The target is a MarR family transcriptional regulator from Holdemania, possibly a single domain of it.

Target sequence: MTGVNEQEIAQKMMRLAYDMRQRSEPRGRKKMTMNSRDMMILHGIIHLNPEGMIKMSQIKDHFHVSPAAVSQGIRSFEQQGWVERVILDSDRRSVYIRITEKGRALMQQKEQEFCDQLTAYFRYLGEDDSLALIRILERTIGYCQNLSGRCPKEN

Starting binder sequence: SDPESFAESLVVLLSGESQKAISEVKPDEPPATAAFSITEKASKERGLDDETAFNLYMGTLLAIRLRRSR

A model of the two together, with the target as the first chain:
């Protein structure tokens, strides 16, 4: 315990997160062509069904978003050629949304960009710090699992 | 991609709040919907911009998948 104070460590982590936000300047950094919610929905459709085809109603149910938000996002995706509407012979009363090859390629590109940044980050940290971070994350997950095993509160 | 946005997303992901939420994901919940829900809540609470929120989603999704694989 001497020389280490867990409250000080926690406060330092929260301050670092705050400082990172303050240094993220808003100058032209709003360059995403689509908001994060729409990006997550498009990415999620691909991963919910490997064929990338889902009913409009299922999108609403899976992501808990308003019908208006879903409709607006799908129209934008369709205009950009990332999705298409499909009517199946087996269910002619439902409109299905299918991810196009263009939409799939966009999401693969976003995944690759994230992986490249993660790789560059680990290269910056070096091997020892990267391995320590992985061990810390594994221990964090284990700690959280132990908390999830606590008895629920009455009421 | 903005490296500062990526770094902020990692700090948020490593927070106890995010790690607790990840640990509470049920085994039968699709990883993408769980990651979406966790990210939307964190983004609203912290005022994350779109790029940071999407990076957090990707990292959260990866963390959920890794937990299930081991």
């Amino acid at each position: 315990m001497t020389g280490v104070n867990e409250q000080e460590i926690a406060q330092k982590m929260m301050r670092l997160a705050y400082d990172m936000r303050q240094r993220s300047e808003p100058r032209g950094r709003k360059k995403m062509t689509m908001n994060s919610r729409d990006m997550m929905i498009l990415h999620g459709i691909i991963h919910l069904n490997p064929e990338g085809m889902i009913k409009m109603s299922q999108i609403k149910d899976h992501f808990h978003v308003s019908p208006a938000a879903v409709s607006q996002g799908i129209r934008s995706f369709e205009q950009q050629g990332w999705v298409e509407r499909v009517i199946l012979d087996s269910d002619r009363r439902s409109v299905y949304i299918r991810i196009t090859e263009k939409g799939r390629a966009l999401m693969q590109q976003k995944e690759q960009e994230f992986c490249d940044q993660l790789t560059a980050y680990f290269r910056y940290l070096g091997e020892d710090d990267s391995l320590a971070l992985i061990r810390i994350l594994e221990r964090t997950i284990g700690y959280c699992q132990n908390l999830s095993g606590r008895c629920p509160k009455e009421n | 991609s903005d490296p500062e946005s990526f770094a902020e997303s990692l700090v948020v992901l490593l927070s106890g709040e995010s790690q607790k939420a990840i640990s509470e994901v049920k085994p039968d919940e699709p990883p993408a919907t769980a990651a979406f829900s966790i990210t939307e809540k964190a983004s609203k609470e912290r005022g994350l911009d779109d790029e940071t929120a999407f990076n957090l989603y990707m990292g959260t999704l990866l963390a959920i998948r890794l937990r299930r694989s081991r």

Every structure and binding outcome described here is computed, and none comes from a measurement.

The first mutant carries T33L in helix 3 of the binder, where threonine rests against target H62. The modelled interface improves, and the mutant becomes the current lead. Leucine keeps that contact and also reaches target L48 and F63, probably because a longer, nonpolar side chain fills this largely hydrophobic patch more completely.

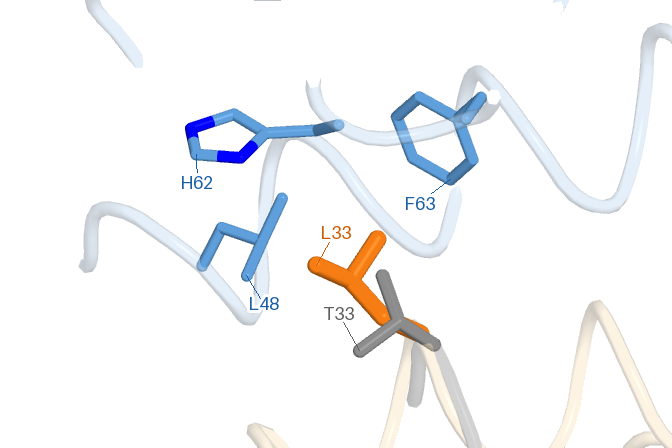
Binder mutation T33L beside target L48, H62 and F63, with the old side chain in gray, the new one in orange and target residues in blue. Only one of the repeated predictions is pictured each time, with dashes for its possible hydrogen bonds; the text goes by what most predictions agree on, which may be fewer bonds.

Q19L+G59F alters helices 2 and 4, where Q19 grazes target L137 and I141, and G59 grazes target F114. Predicted affinity is higher, and both mutations are carried forward. L19 settles against target L137, T140 and I141, and F59 against F114 and L118. Binder S23 gains target I141, while binder L14 and F54 lose target L137 and M32, respectively. Both mutations plausibly bury more hydrophobic surface, but their contributions cannot be separated.

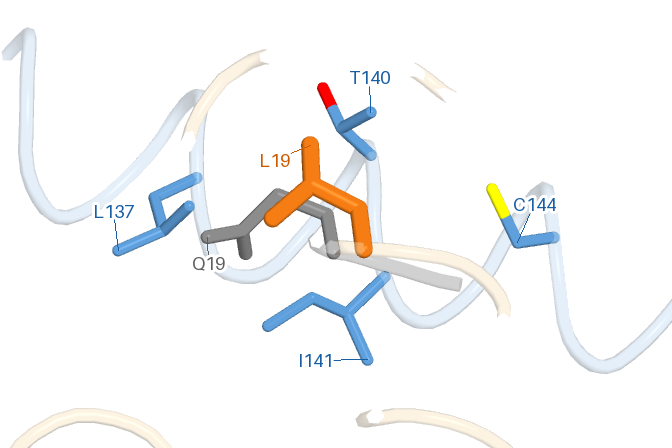
Binder mutation Q19L with target L137, T140, I141 and C144.

In A32V+R70Q, the helix 3 alanine has only marginal contact with target G44, as does the terminal arginine with target E138. The pair is favored by the calculation and joins the current lead. V32 fits against target G44, H47 and L48, and Q70 forms a hydrogen bond with E138. The added packing, the hydrogen bond or both could be responsible.

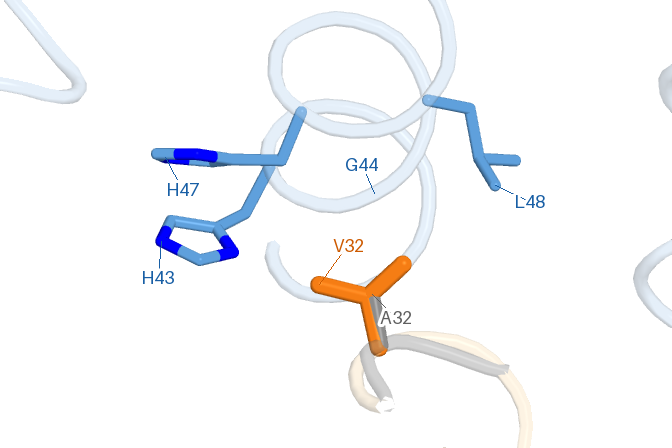
Binder mutation A32V with target H43, G44, H47 and L48.

L33R+F54K replaces the leucine lying against target L48, H62 and F63 and the helix 4 phenylalanine lying against M39, M40 and K110. The modelled interface deteriorates sharply, and the current lead stands. R33 retains only target H62. K54 shifts toward target N35 and S36, keeping M39 and bonding to the M34 backbone, which seems poor compensation for putting charges into hydrophobic sites.

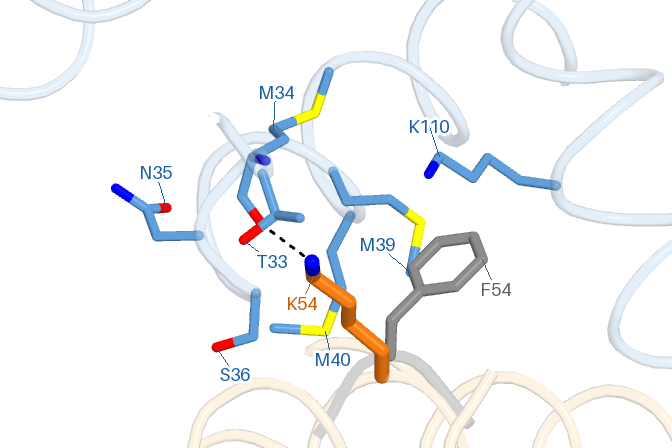
Binder mutation F54K with target T33, M34, N35, S36, M39, M40 and K110.

K26P+M58L combines a loop lysine that has no persistent target contact with a helix 4 methionine touching target H43, E111 and F114. The prediction is essentially unchanged, so neither mutation is kept. P26 remains off the interface, and L58 holds target H43 and F114 without E111, suggesting that the E111 contact is dispensable.

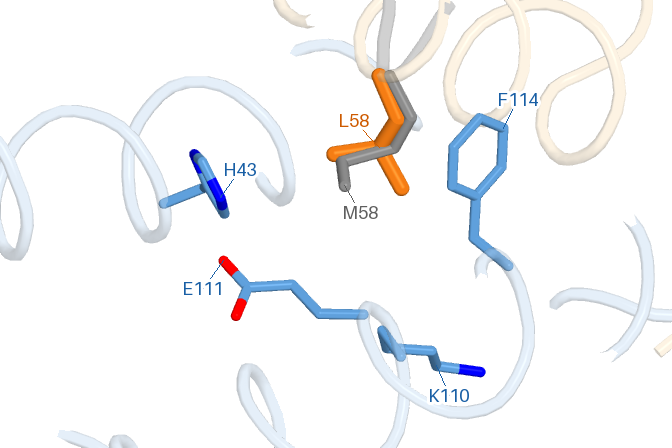
Binder mutation M58L with target H43, K110, E111 and F114.

L14A+M58L pairs the same methionine replacement with shortening of a helix 1 leucine that only brushes target L137. This mutant comes out level with the current lead and is set aside. A14 still brushes L137, and L58 again meets target H43 and F114, so leucine apparently preserves what matters at position 58.

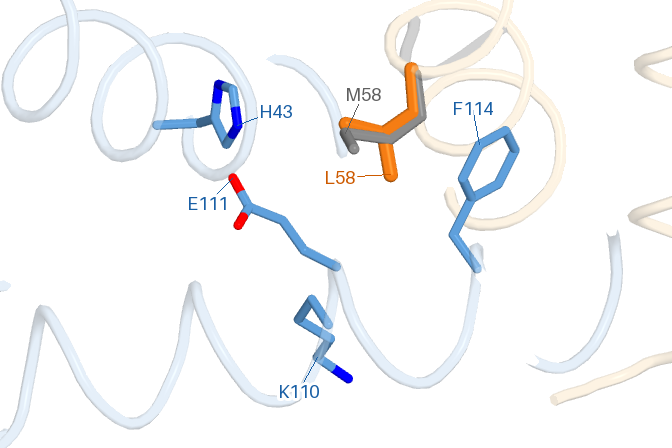
Binder mutation M58L alongside target H43, K110, E111 and F114.

L14A+K20R adds to that shortening a change in helix 2, where lysine leans on target C144. Predicted affinity is similar, and the current lead is retained. A14 stays marginal, and R20 touches C144 as lysine does, as might be expected of another long, positively charged side chain.

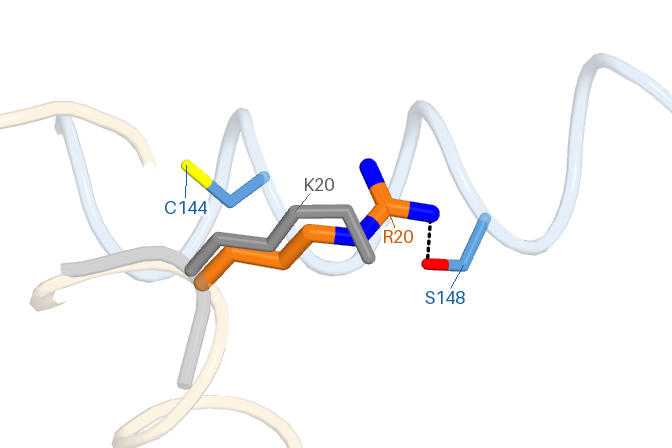
Binder mutation K20R with target C144 and S148.

K26P is then examined alone, at the loop position that lacks a lasting target partner. The calculation is indifferent, and the mutation is dropped. Proline makes no lasting contact either. Elsewhere, binder E4 gains a salt bridge to target R23 and binder S23 loses target I141, with no evident net effect.

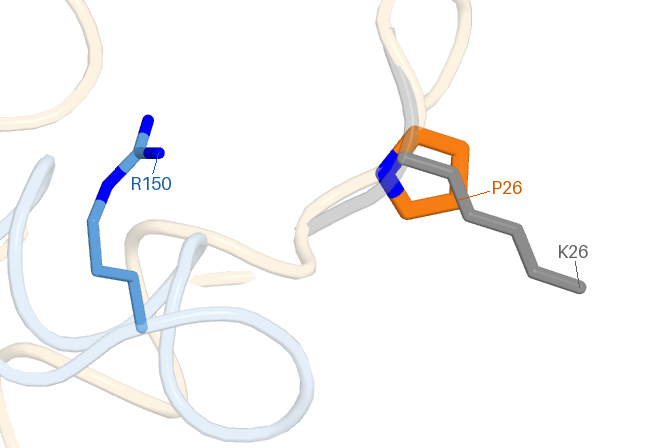
Binder mutation K26P with target R150.

E4K+F54G changes a helix 1 glutamate, salt-bridged to target R27, and the phenylalanine against target M39, M40 and K110. It comes out far behind in the prediction and is discarded. K4 sits near the like charge of target R23, G54 scarcely reaches target S36 and M39, and binder M58 loses target H43. Charge repulsion and the loss of the aromatic ring may both contribute.

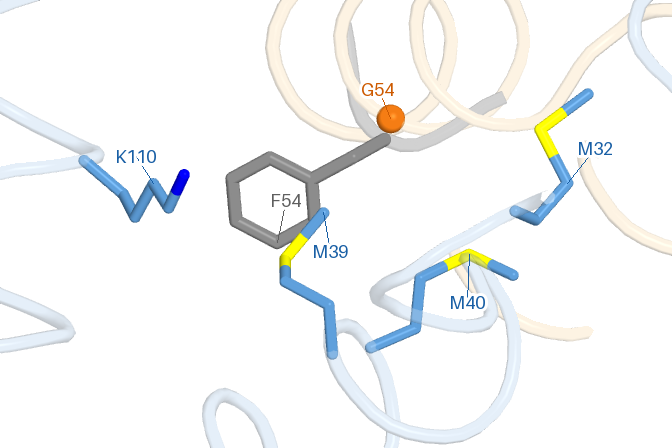
Binder mutation F54G with target M32, M39, M40 and K110.

In S23F+L33W, the helix 2 serine contacts target I141, C144 and Q145, and the leucine occupies the patch around target L48, H62 and F63. The pair is predicted to impair binding severely and is not adopted. W33 keeps the leucine's partners, but F23 touches target Q145 and S148, and binder L19 loses target I141. The larger rings may disturb the fit at either site.

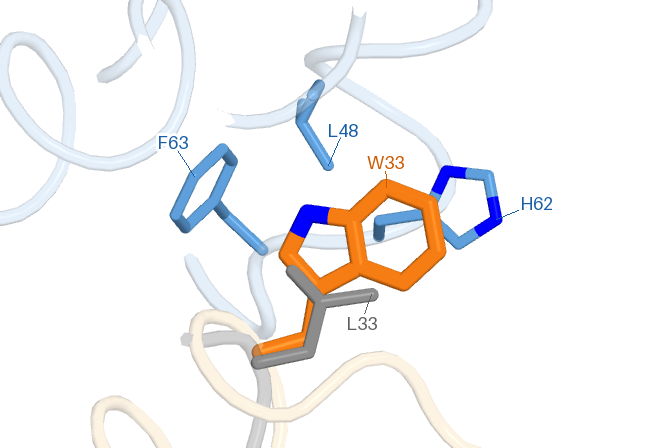
Binder mutation L33W with target L48, H62 and F63.

L14A+K26P unites the leucine at the fringe of target L137 with the unengaged loop lysine. The modelled interface is about as good as before, and the current lead stays. Neither new residue has a stable target contact, consistent with both positions contributing little.

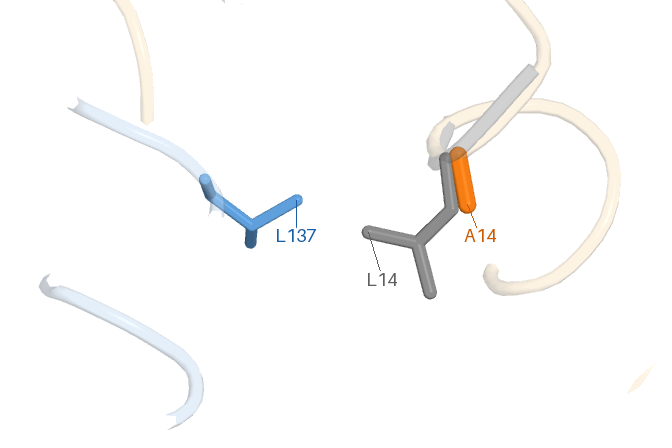
Binder mutation L14A with target L137.

L66R replaces a helix 4 leucine that makes no consistent contact with the target. Predicted affinity hardly moves, and the mutation is not carried forward. R66 reaches target I134 and forms a salt bridge with E138, while binder M58 loses target H43. An added ion pair need not help, perhaps because water competes for both charges.

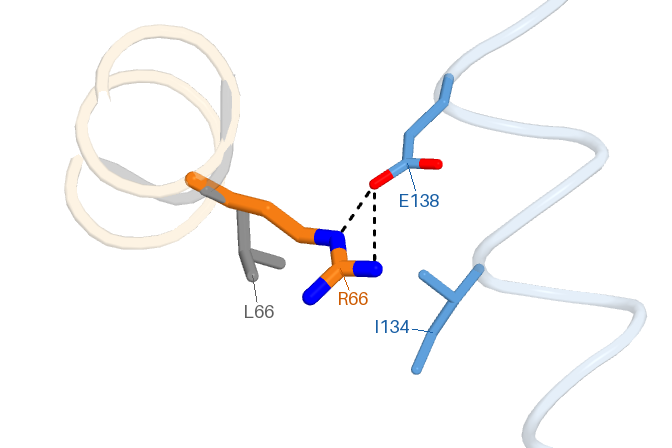
Binder mutation L66R with target I134 and E138.

L33Y changes only the leucine set among target L48, H62 and F63. It is disfavored by the calculation, so leucine remains. Tyrosine keeps those partners and adds a hydrogen bond to H62, but binder P30 loses target L48 and binder V32 loses target H47. The ring probably takes up room that its neighbors need for close packing.

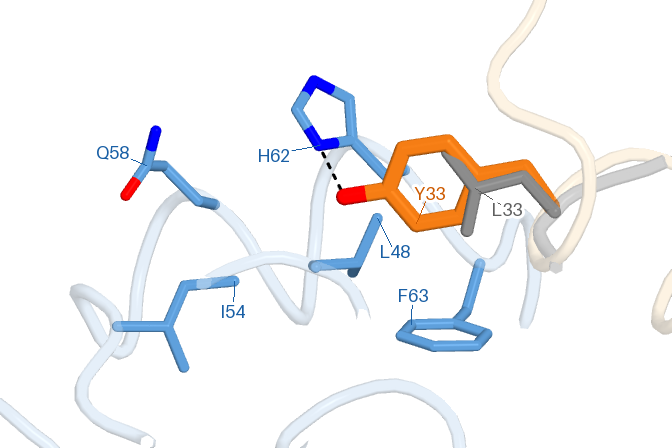
Binder mutation L33Y with target L48, I54, Q58, H62 and F63.

F6A+L33D alters the same leucine and a helix 1 phenylalanine nestled among target F114, Q117, L118 and Y121. Predicted affinity is much lower, and the mutant is rejected. A6 retains only Q117, and D33 only target H62, to which it hydrogen-bonds. Binder P30 and V32 also lose contacts. New hydrogen bonds from binder E51 and N55 to target Q117 apparently cannot replace the lost hydrophobic packing.

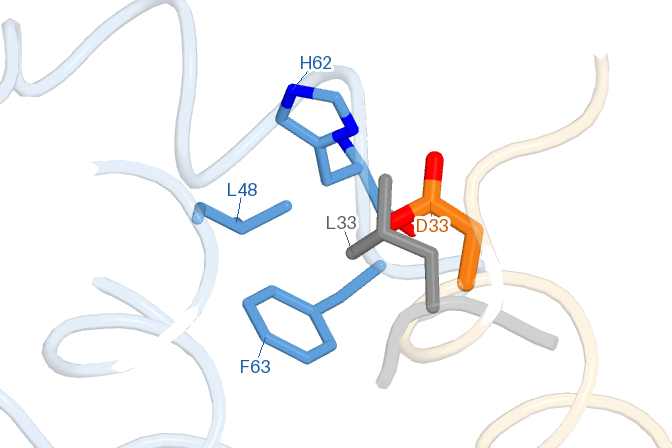
Binder mutation L33D with target L48, H62 and F63.

A7L+G16P involves a helix 1 alanine with no regular target partner and a helix 2 glycine that skims target C144. The result ties with the current lead in the prediction, and neither mutation is taken up. L7 reaches target M20 and P16 still skims C144, while binder M58 loses target H43. These changes may be minor or may cancel.

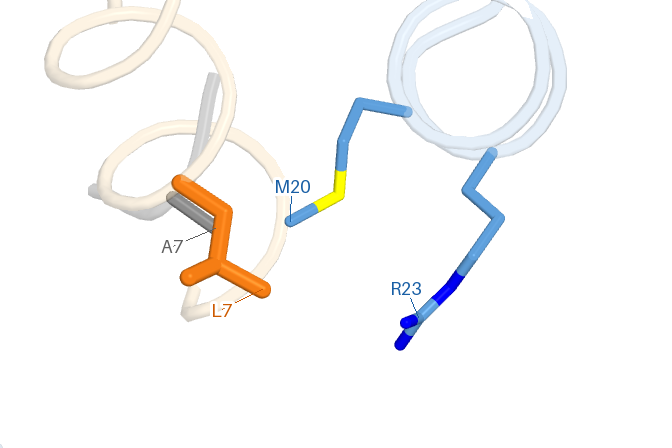
Binder mutation A7L with target M20 and R23.

K20N+L33F replaces the lysine on target C144 and the leucine on target L48, H62 and F63. The modelled interface deteriorates, leaving the current lead in place. Both new residues keep the old partners, but binder V32 loses target H47. The resemblance to L33Y suggests crowding by the ring, although a cost from K20N cannot be excluded.

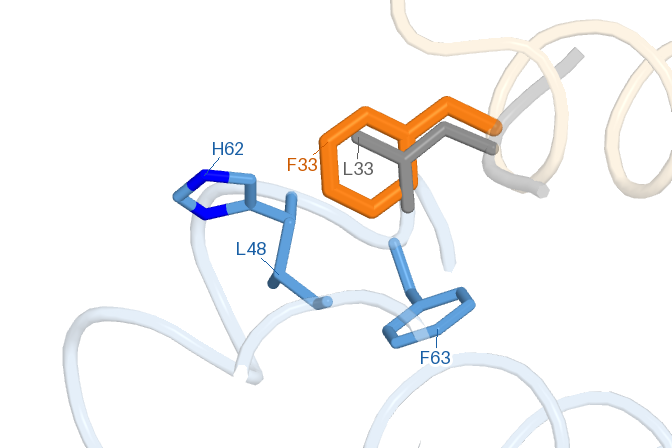
Binder mutation L33F with target L48, H62 and F63.

A53M+R65M changes helix 4 residues that lightly touch target S36 and H47, respectively. The mutant comes out behind in the prediction and is abandoned. M53 reaches target S36 and M40, while M65 has no sustained contact. Binder E40 and F54 both lose target M40, and binder V32 loses target H47. M53 may displace established contacts, though the loss of arginine could also matter.

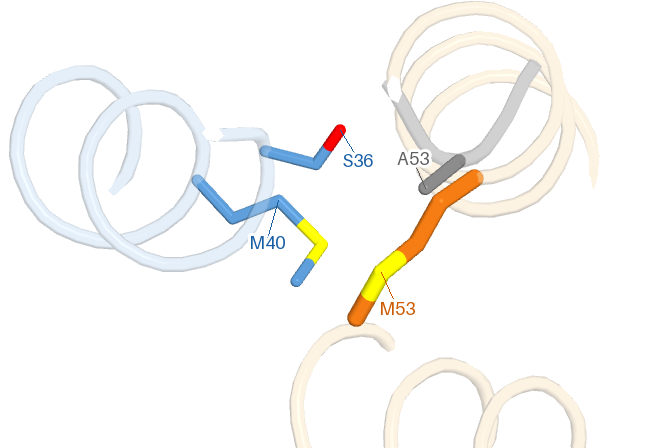
Binder mutation A53M with target S36 and M40.

L10I modifies the helix 1 leucine adjoining target Y121. The calculation shows no clear preference, and leucine is kept. Isoleucine makes the same contact, so the site seems to accept either branching pattern.

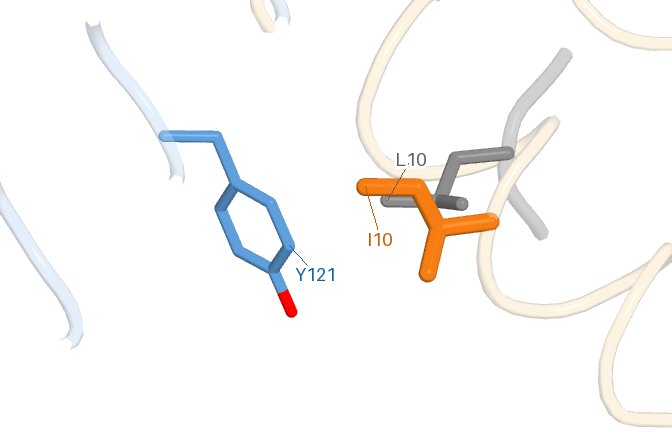
Binder mutation L10I with target Y121.

The best design overall is Q19L+A32V+T33L+G59F+R70Q, which comes out far ahead of the start in the prediction and has a confidently modelled interface.

Final binder sequence: SDPESFAESLVVLLSGESLKAISEVKPDEPPVLAAFSITEKASKERGLDDETAFNLYMFTLLAIRLRRSQ

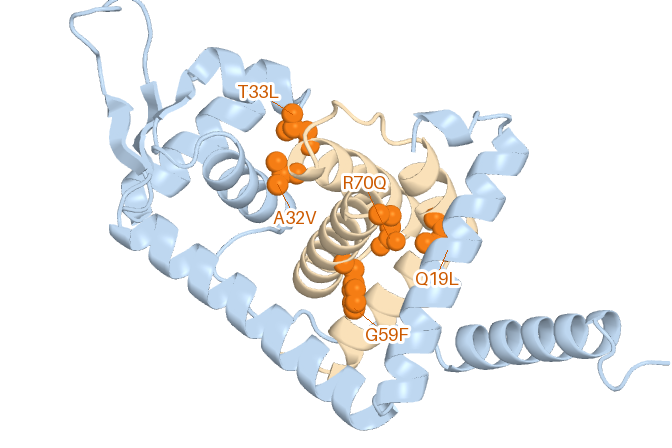
The final complex, with the target in pale blue, the binder in pale orange and side chains that differ from the start as orange spheres.

Against this target, the predictions favor hydrophobic side chains sized to their sites. The clearest case is binder position 33, where leucine suits target L48, H62 and F63, with V32 beside it on target G44, H47 and L48. The favored design also places binder F6 and F59 against target F114 and L118, L19 against target L137 and I141, and F54 against target M39 and M40, although these positions were changed only in combinations. Binder F36 and Y57, never varied, also cover target M40. Polar contacts include binder E4 with target R27, D50 with target S36 and Q70 with target E138.

The calculations tolerate the substitutions tried at binder positions 7, 10, 14, 16, 26, 58 and 66. They disfavor mutants with aromatic or charged residues at 33, and combinations that remove the ring at 6 or 54, reverse the charge at 4, or add bulk at 23 or 53. An extra hydrogen bond or salt bridge does not by itself ensure higher predicted affinity, particularly when neighboring residues lose their packing.